A histidine on a β-strand, surrounded by arginine and lysine side chains, marked the binding site on the target, an RNA-binding protein from Euryarchaeota. The starting design was a 66-residue minibinder with two helices. Every structure and binding verdict here came from prediction, not measurement.

Target sequence: MAGLPVHSVNWTVLASGVAHIERISAALAWLGGAPEQVTVEKTRSFHRSPMHIVSVRLDKRGAARAGVIRLGEDLLSELRVELAARIDEDNVLHVRLDLSSLVSGRIASSVSSAADDVVKGRIKLEVYPGSTPVEVADSLLASAAVDARDQGMPPAPE

Starting binder: VSKQDYEAFEIMSDELFLLVADFRRAVREGSSLSEIRSQFDKVVRQAEELRDYLEFMEREERKENQ

Computed backbone of the complex, before any changes:
């Protein structure tokens, strides 16, 4: 739906070792619908193994709006629970997805904090004077869930 | 210390934010002490990971200054 109040969407995996990088990149390309926006950057190991930051950044409003809708009705409805706790002072809605599910072509929330099990999401909200971040996020997620159902999202796994 | 090091640190910091939120919710809702302990231990573990990463970044900075 045009006009969803989303500035940007960023999905990131902080991956240890080199295993799975190509699969993680493919999963993020599928999740974001913007394979050309997937990046892989190395960072140095602080334990034993090299780490990589694998990201897909949807920085244009149209791409960001489509990216939210791509999440599907089930996840979008689930995210509406306890919104105040997941929105930060910069109006970013924080999301955790299960990485194993994602690489298998499923979008599911995660409660794991292990770095290589989680996909971290940042959904930057457009919050105008007279509204609260929670009100904006709740309305956004409700509208996106309807659009996701109507469009048959998430798309088929590649 | 690289831009990527700071980005990794920020990602870990974002996770601490969510873990604290989970812990506060467990307390606010009167969850069992076992559940509160579980959520608190996750907060402590994440803070320790952040501390370790910060120490790594400090060591790298010292190498750059030699």
């Amino acid at each position: 739906m045009a006009g969803l109040p989303v500035h940007s969407v960023n999905w990131t995996v902080l991956a240890s070792g080199v295993a799975h990088i190509e699969r993680i990149s493919a999963a993020l390309a599928w999740l974001g619908g913007a394979p050309e926006q997937v990046t892989v950057e190395k960072t140095r190991s602080f334990h034993r193994s090299p780490m990589h930051i694998v990201s897909v950044r949807l920085d244009k409003r149209g791409a960001a709006r489509a990216g939210v809708i791509r999440l599907g009705e089930d996840l979008l409805s689930e995210l509406r629970v306890e919104l105040a706790a997941r929105i930060d002072e910069d109006n970013v809605l924080h999301v955790r997805l299960d990485l194993s599910s994602l690489v298998s072509g499923r979008i599911a929330s995660s409660v794991s904090s292990a770095a290589d099990d989680v996909v971290k999401g940042r959904i930057k909200l457009e919050v105008y004077p007279g509204s609260t971040p929670v009100e904006v996020a709740d309305s956004l997620l409700a509208s996106a869930a309807v659009d996701a159902r109507d469009q048959g999202m998430p798309p088929a796994p590649e | 210390v690289s831009k990527q090091d700071y980005e990794a640190f920020e990602i870990m910091s974002d996770e601490l934010f969510l873990l604290v939120a989970d812990f506060r919710r467990a307390v606010r809702e009167g969850s069992s002490l076992s559940e509160i302990r579980s959520q608190f231990d996750k907060v402590v573990r994440q803070a320790e990971e952040l501390r370790d990463y910060l120490e790594f970044m400090e060591r790298e900075e010292r190498k750059e200054n030699q």

The binder's first helix lay across the target's strands, meeting that histidine, H94, along with target R96, K120 and R122. Its second helix reached the target loop carrying R44 and F46. Each mutant was made from the running best, initially the starting design, and its mutations were dropped unless described as kept. Residues below belong to the binder unless marked as the target's.

E15R+D52Y changed a first-helix glutamate salt-bridged to target R96 and K120, and a second-helix aspartate that grazed target F46. Basically, the pair pushed predicted binding downward. Y52 settled against target F46, but R15 lost the salt bridges and made only faint contacts. A positive side chain probably suited these basic neighbours poorly, although neither mutation was tested alone.

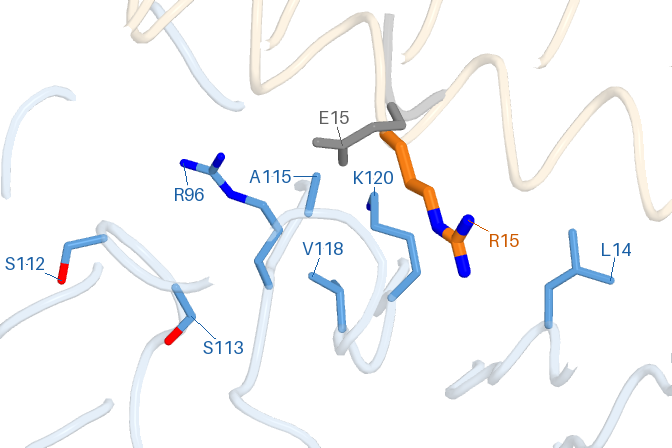
E15R, with the old side chain in gray, the new one in orange, and target residues including R96, A115 and K120 in blue. The close-ups each come from a single predicted structure, whose polar contacts are dashed; some don't hold up in repeat predictions, and the text doesn't count them.

E15Q+F17L neutralized the same glutamate and replaced a first-helix phenylalanine resting on target R86, D88 and H94. With these mutations, the modelled complex seemed far more loosely bound. The binder could not be placed reliably, so there were no new contacts to interpret. Giving up salt bridges and an aromatic ring together may have removed too much support.

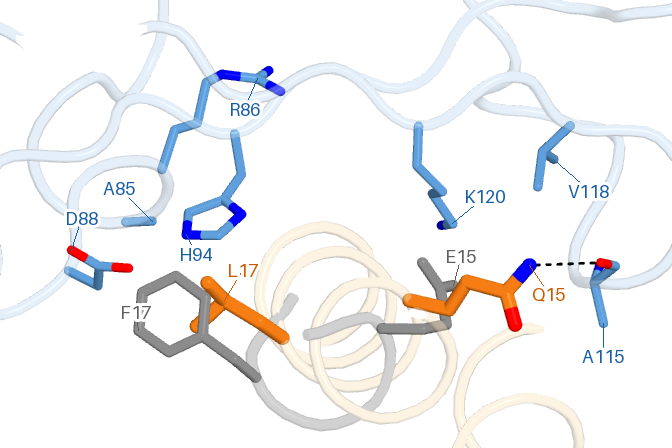
E15Q+F17L near target R86, D88, H94 and K120.

D22P replaced a first-helix aspartate that paired with target R96. Predicted binding by this mutant trailed that of the running best. Proline held no lasting contact with the target, L18 left target R86, and R28 lost its salt bridge to target E82. Besides removing a charge, proline lacks a backbone amide hydrogen and may have distorted the helix.

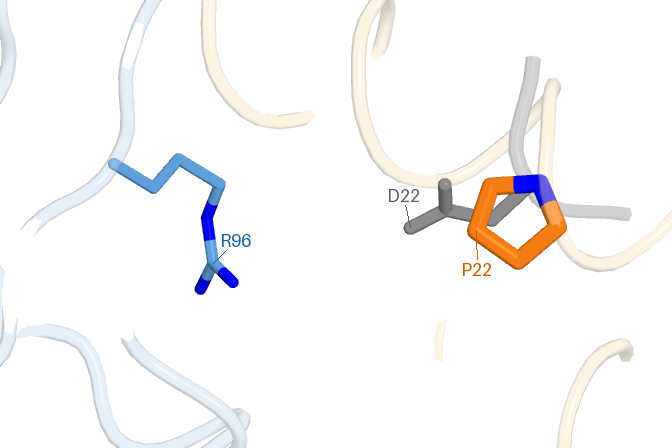
D22P beside target R96.

E15L put a hydrophobic side chain in place of the glutamate bridging target R96 and K120. Basically, it pushed computed binding upward, and it was kept in the new running best. L15 lay against target R96 and A115, while I11, D14 and L18 all gained contact with target K120. Arginine and lysine have long hydrocarbon stems, and nonpolar packing among them apparently outweighed the lost salt bridges.

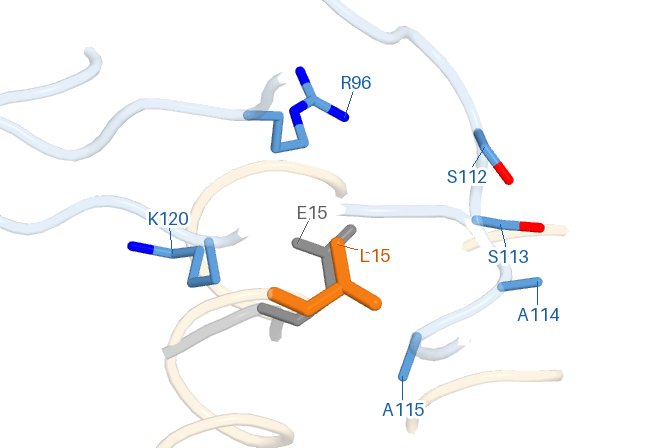
E15L among target R96, A115 and K120.

R25K+D52N altered a first-helix arginine salt-bridged to target E82 and the aspartate that now rested on target F46. With both changes, the predicted complex seemed about as tightly bound. K25 still touched target E82, without the salt bridge, and N52 stayed on target F46. These conservative swaps seemed to preserve most of what the positions offered.

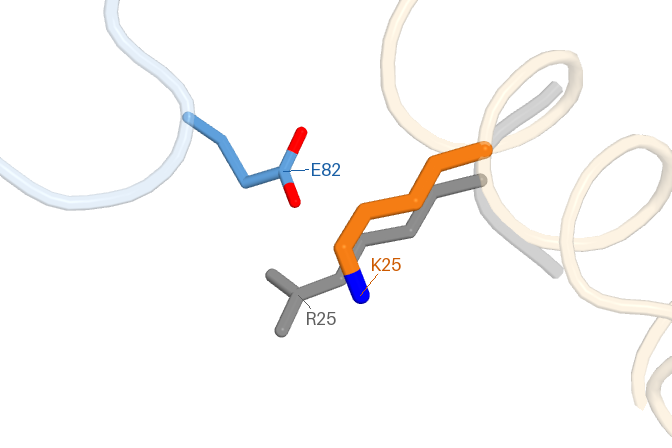
R25K beside target E82.

M12F+K42T changed a first-helix methionine that brushed target L14 and a second-helix lysine lying against target S113. Modelled binding fell short of the running best. F12 reached target L14 and A115, but T42 nearly let go of target S113, E7 came off target I53, and I11 came off target K120. The bulky ring may have displaced its neighbours, or the shorter threonine may have been responsible.

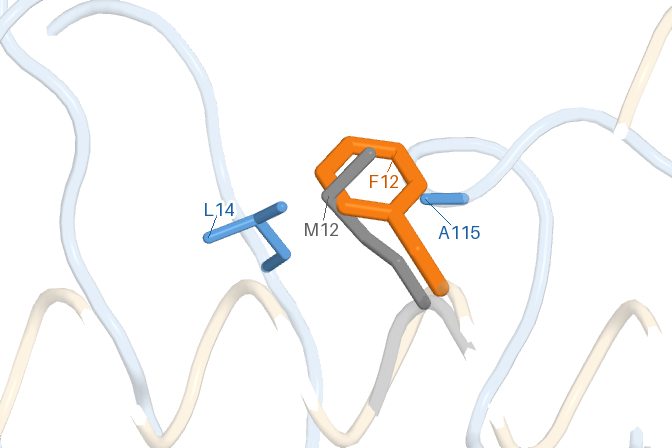
M12F near target L14 and A115.

R45I+E60Y replaced two second-helix residues, an arginine skimming target S113 and a glutamate salt-bridged to target R44. In essence, the pair lowered predicted binding. I45 found no stable partner, while Y60 leaned on target R44 and hydrogen-bonded to it. That neutral interaction was possibly a poor substitute for the charge pair.

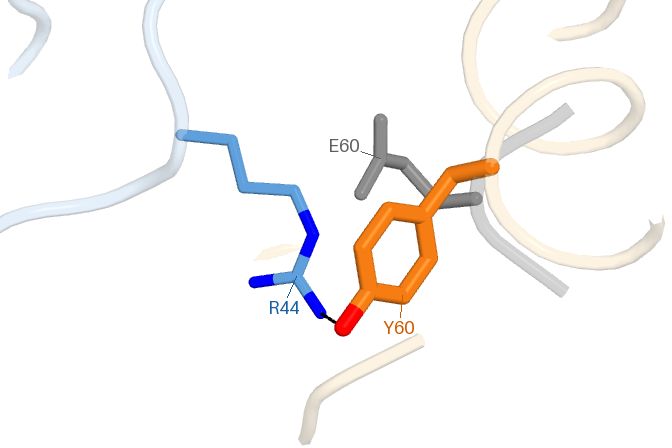
E60Y beside target R44.

E7Q+D52E lengthened the aspartate on target F46 and neutralized a first-helix glutamate that touched target I53, paired with target R57 and sat near the like-charged target E41. With these mutations, the modelled complex seemed about as tightly bound as before. Q7 only grazed those partners, and E52 remained on target F46. Relief from repulsion may have offset the lost attraction.

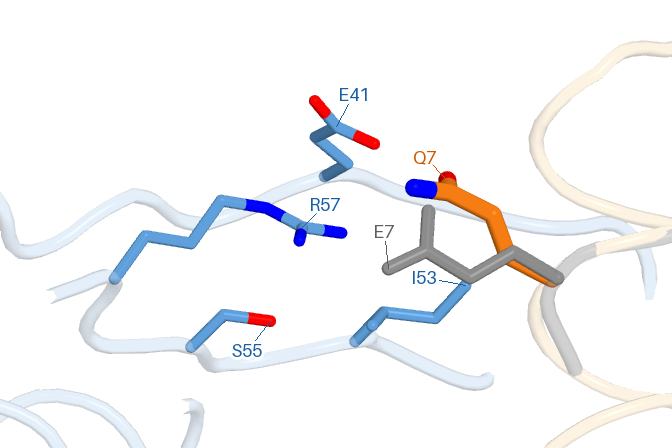
E7Q among target E41, I53 and R57.

E10M+L15I changed a first-helix glutamate in faint contact with target R122 and the leucine on target R96 and A115. Computed binding lagged behind that of the running best. M10 made no persistent contact. I15 touched target A115 and V118 but no longer R96, and I11 lost target K120, despite added packing by D5, A8 and M12. Isoleucine branches closer to the backbone and may have fitted this spot less well, though the methionine could also have contributed.

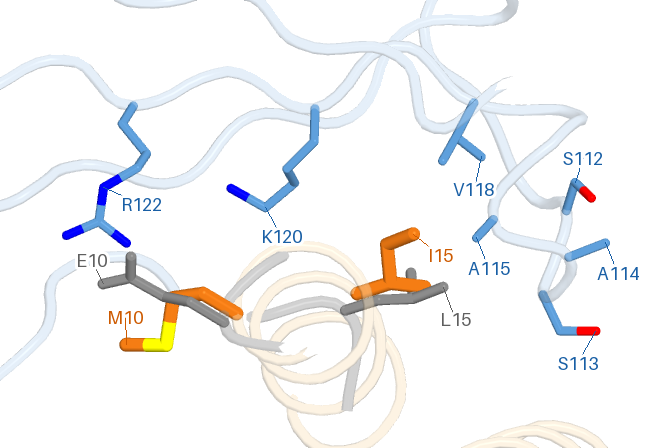
E10M+L15I near target A115, V118, K120 and R122.

E7Y+E60K replaced the glutamates that paired with target R57 and R44, respectively. Basically, this drove predicted binding down. Y7 hydrogen-bonded to target T12 and lay on target I53 and R57, while K60 had no regular partner. Target F46 gained R59 as a neighbour but lost Y53. The new contacts probably failed to repay the lost salt bridges, especially with a positive charge introduced near target R44.

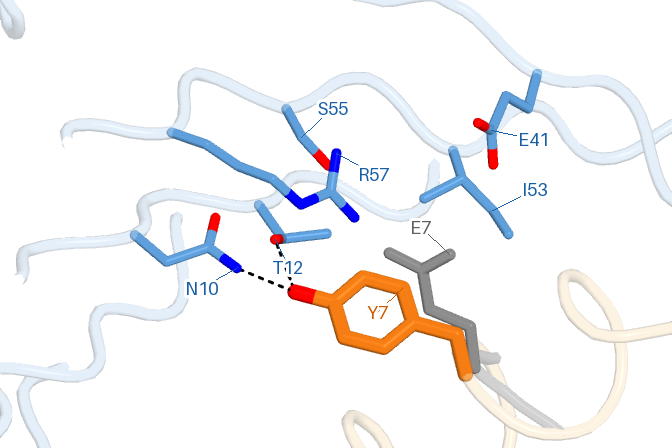
E7Y among target T12, E41, I53 and R57.

L19I+D52N changed a first-helix leucine on target S113 and the aspartate on target F46. With this pair, the predicted complex seemed more tightly bound, and both mutations were kept. The new residues retained the same partners, and E49 lost a hydrogen bond to target H47, so the contacts did not explain the gain. D52N had brought no clear benefit alongside R25K, which hinted at L19I without isolating it.

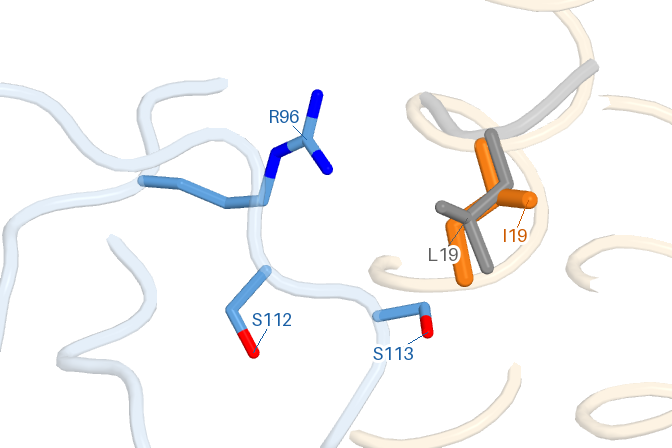
L19I near target R96, S112 and S113.

Q4E put a negative charge on an early first-helix position that rested against target E41. Predicted binding by this mutant resembled that of the running best. E4 held the contact despite now facing a like charge. Exposure to water near the helix end may have softened the repulsion.

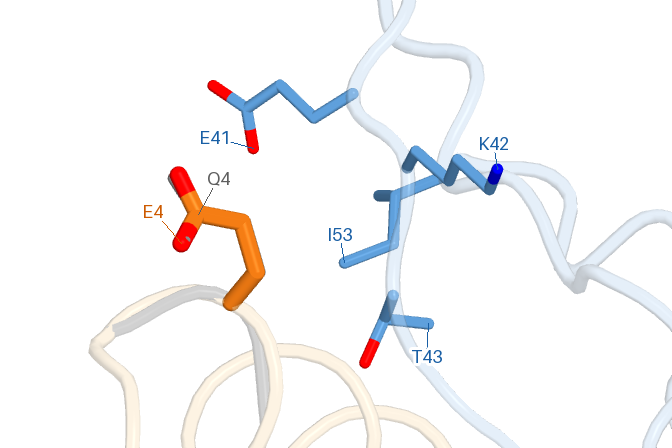
Q4E near target E41 and T43.

L15S+F56M replaced the leucine on target R96 and A115 and a second-helix phenylalanine on target R44 and F46. Basically, the pair sent modelled binding sharply downward. S15 merely brushed target K120, and M56 held target R44 but not F46. Some contacts formed elsewhere, but L18 lost target K120 and Y53 lost target M51. Thinning the hydrophobic packing on both helices at once was the likely cause.

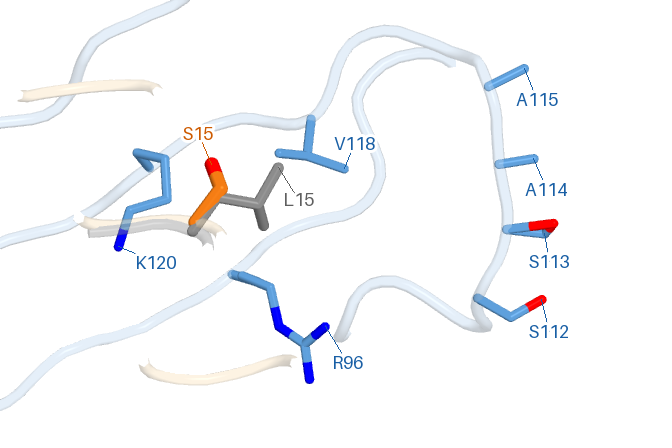
L15S among target R96, A115 and K120.

E10G+Y53Q removed the glutamate that grazed target R122 and changed a second-helix tyrosine lying on target F46 and M51. With these mutations, the computed complex seemed more tightly bound, and both were kept. G10 had no lasting contact, but Q53 hydrogen-bonded to the backbone of target R44 and F46. D5 also bonded to the backbone of target R44, A8 met target I53, and E49 met target F46, while D14 and L18 shed some packing. A better polar fit to the loop was a plausible reason, although the glycine's share remained unknown.

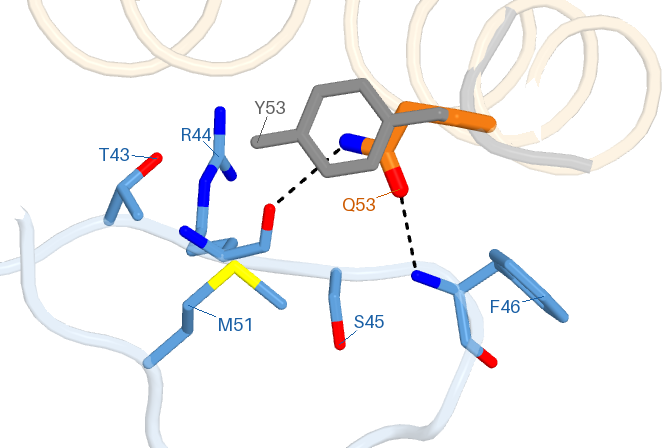
Y53Q near target R44, S45, F46 and M51.

F17H exchanged the phenylalanine on target R86, D88 and H94 for a smaller, more polar ring. Predicted binding fell far behind that of the running best. H17 stayed on target D88 and H94 and hydrogen-bonded to the backbone of target A85, but it lost target R86. This single mutation suggested that a broad nonpolar ring mattered more here than an added hydrogen bond.

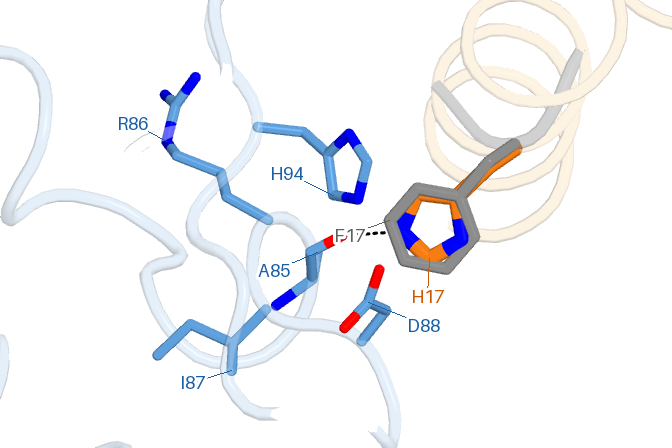
F17H among target A85, R86, D88 and H94.

D14Y replaced a first-helix aspartate that touched target H94 and formed a salt bridge with target R122. Basically, it pushed computed binding steeply downward. No dependable bound arrangement emerged. Tyrosine removed the charge and may also have been too large for the space beside the target's histidine.

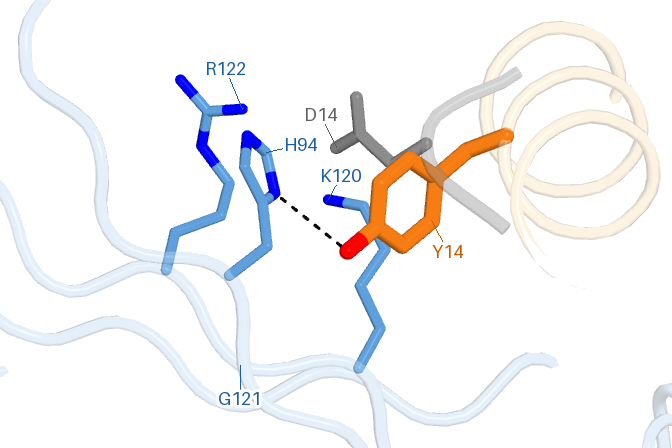
D14Y near target H94, K120 and R122.

D14Q+Q53H changed that same aspartate and the glutamine bonded to the backbone of target R44 and F46. With this pair, the modelled complex seemed more loosely bound. Q14 touched target H94 and R122 and hydrogen-bonded to target K120, but the salt bridge was gone. H53 only skimmed target R44, and the recently gained contacts of D5, A8 and E49 disappeared. Either the missing charge or the loosened hold on the loop could have accounted for the decline.

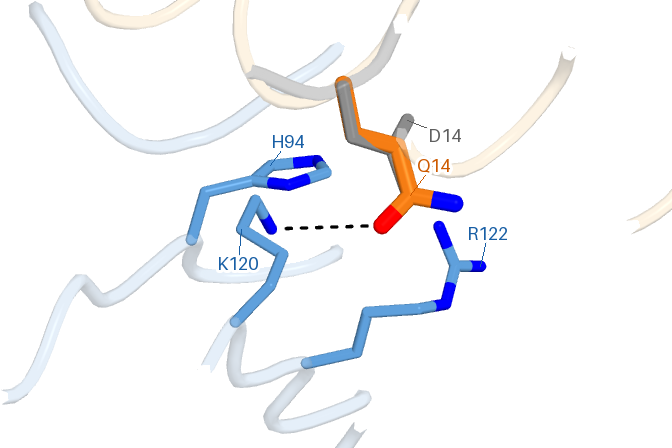
D14Q near target H94, K120 and R122.

S2K+L18Q altered a loop serine that scarcely reached target R44 and a first-helix leucine nestled among target R86, H94, R96 and K120. Predicted binding by this mutant trailed that of the running best. K2 found no steady partner, and Q4 came off target E41. Q18 hydrogen-bonded to target K120 and retained the leucine's contacts except target R86. The position probably preferred a nonpolar side chain, though S2K could not be excluded as the cause.

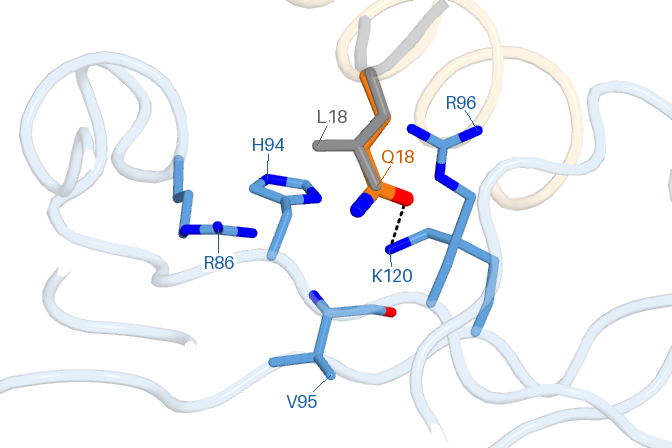
L18Q among target R86, H94, R96 and K120.

D22Y put an aromatic ring in place of the aspartate paired with target R96. In essence, it moved predicted binding downward. Y22 rested on target R96 without a salt bridge, while L15, L18 and Q53 picked up packing. Since proline had also lost ground here, the negative charge was probably what counted.

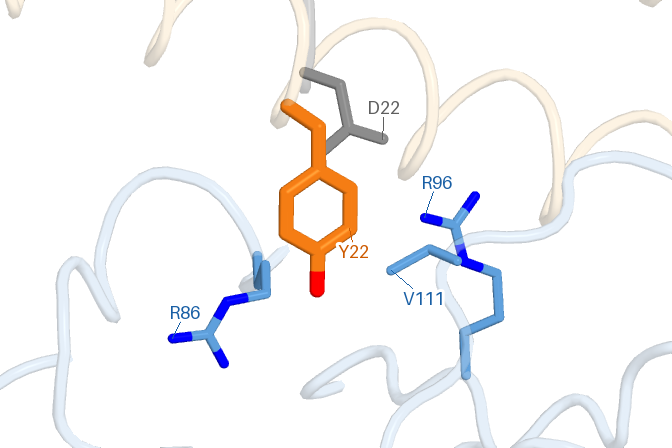
D22Y near target R86, R96 and V111.

The best design overall carried E10G+L15L's neighbours unchanged apart from L19I, its full set of mutations being E10G+E15L+L19I+D52N+Y53Q. It was predicted to bind far better than the starting design, with a confidently modelled interface.

Final binder: VSKQDYEAFGIMSDLLFLIVADFRRAVREGSSLSEIRSQFDKVVRQAEELRNQLEFMEREERKENQ

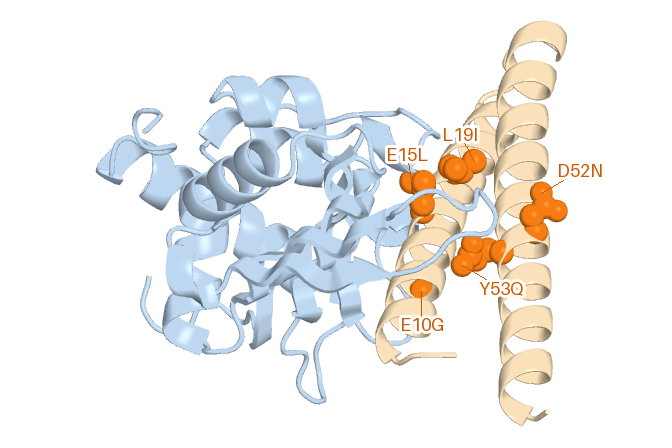
The whole final complex, with the target in pale blue, the binder in pale orange, and side chains that differ from the start as orange spheres.

The predictions favored a first helix with a hydrophobic centre flanked by acidic residues. That meant leucine at 15 against target R96 and A115, phenylalanine at 17 across target R86, D88 and H94, and probably leucine at 18. Aspartates at 14 and 22 supplied salt bridges to target R122 and R96. Single mutations supported the choices at 14, 15, 17 and 22.

The remaining preferences rested on paired mutations and were less certain. At the target's R44–F46 loop, the predictions favored glutamine at 53 for backbone hydrogen bonds, an aromatic ring at 56 and an acid at 60. Glycine at 10, isoleucine at 19 and asparagine at 52 belonged to improved mutants without a clear structural reason, while positions 4, 7 and 25 appeared to tolerate conservative swaps. The changes to avoid were basic, small polar or β-branched residues at 15, smaller or more polar ones at 17, and loss of the acid at 14, 22 or 60, even when the replacement offered a new contact.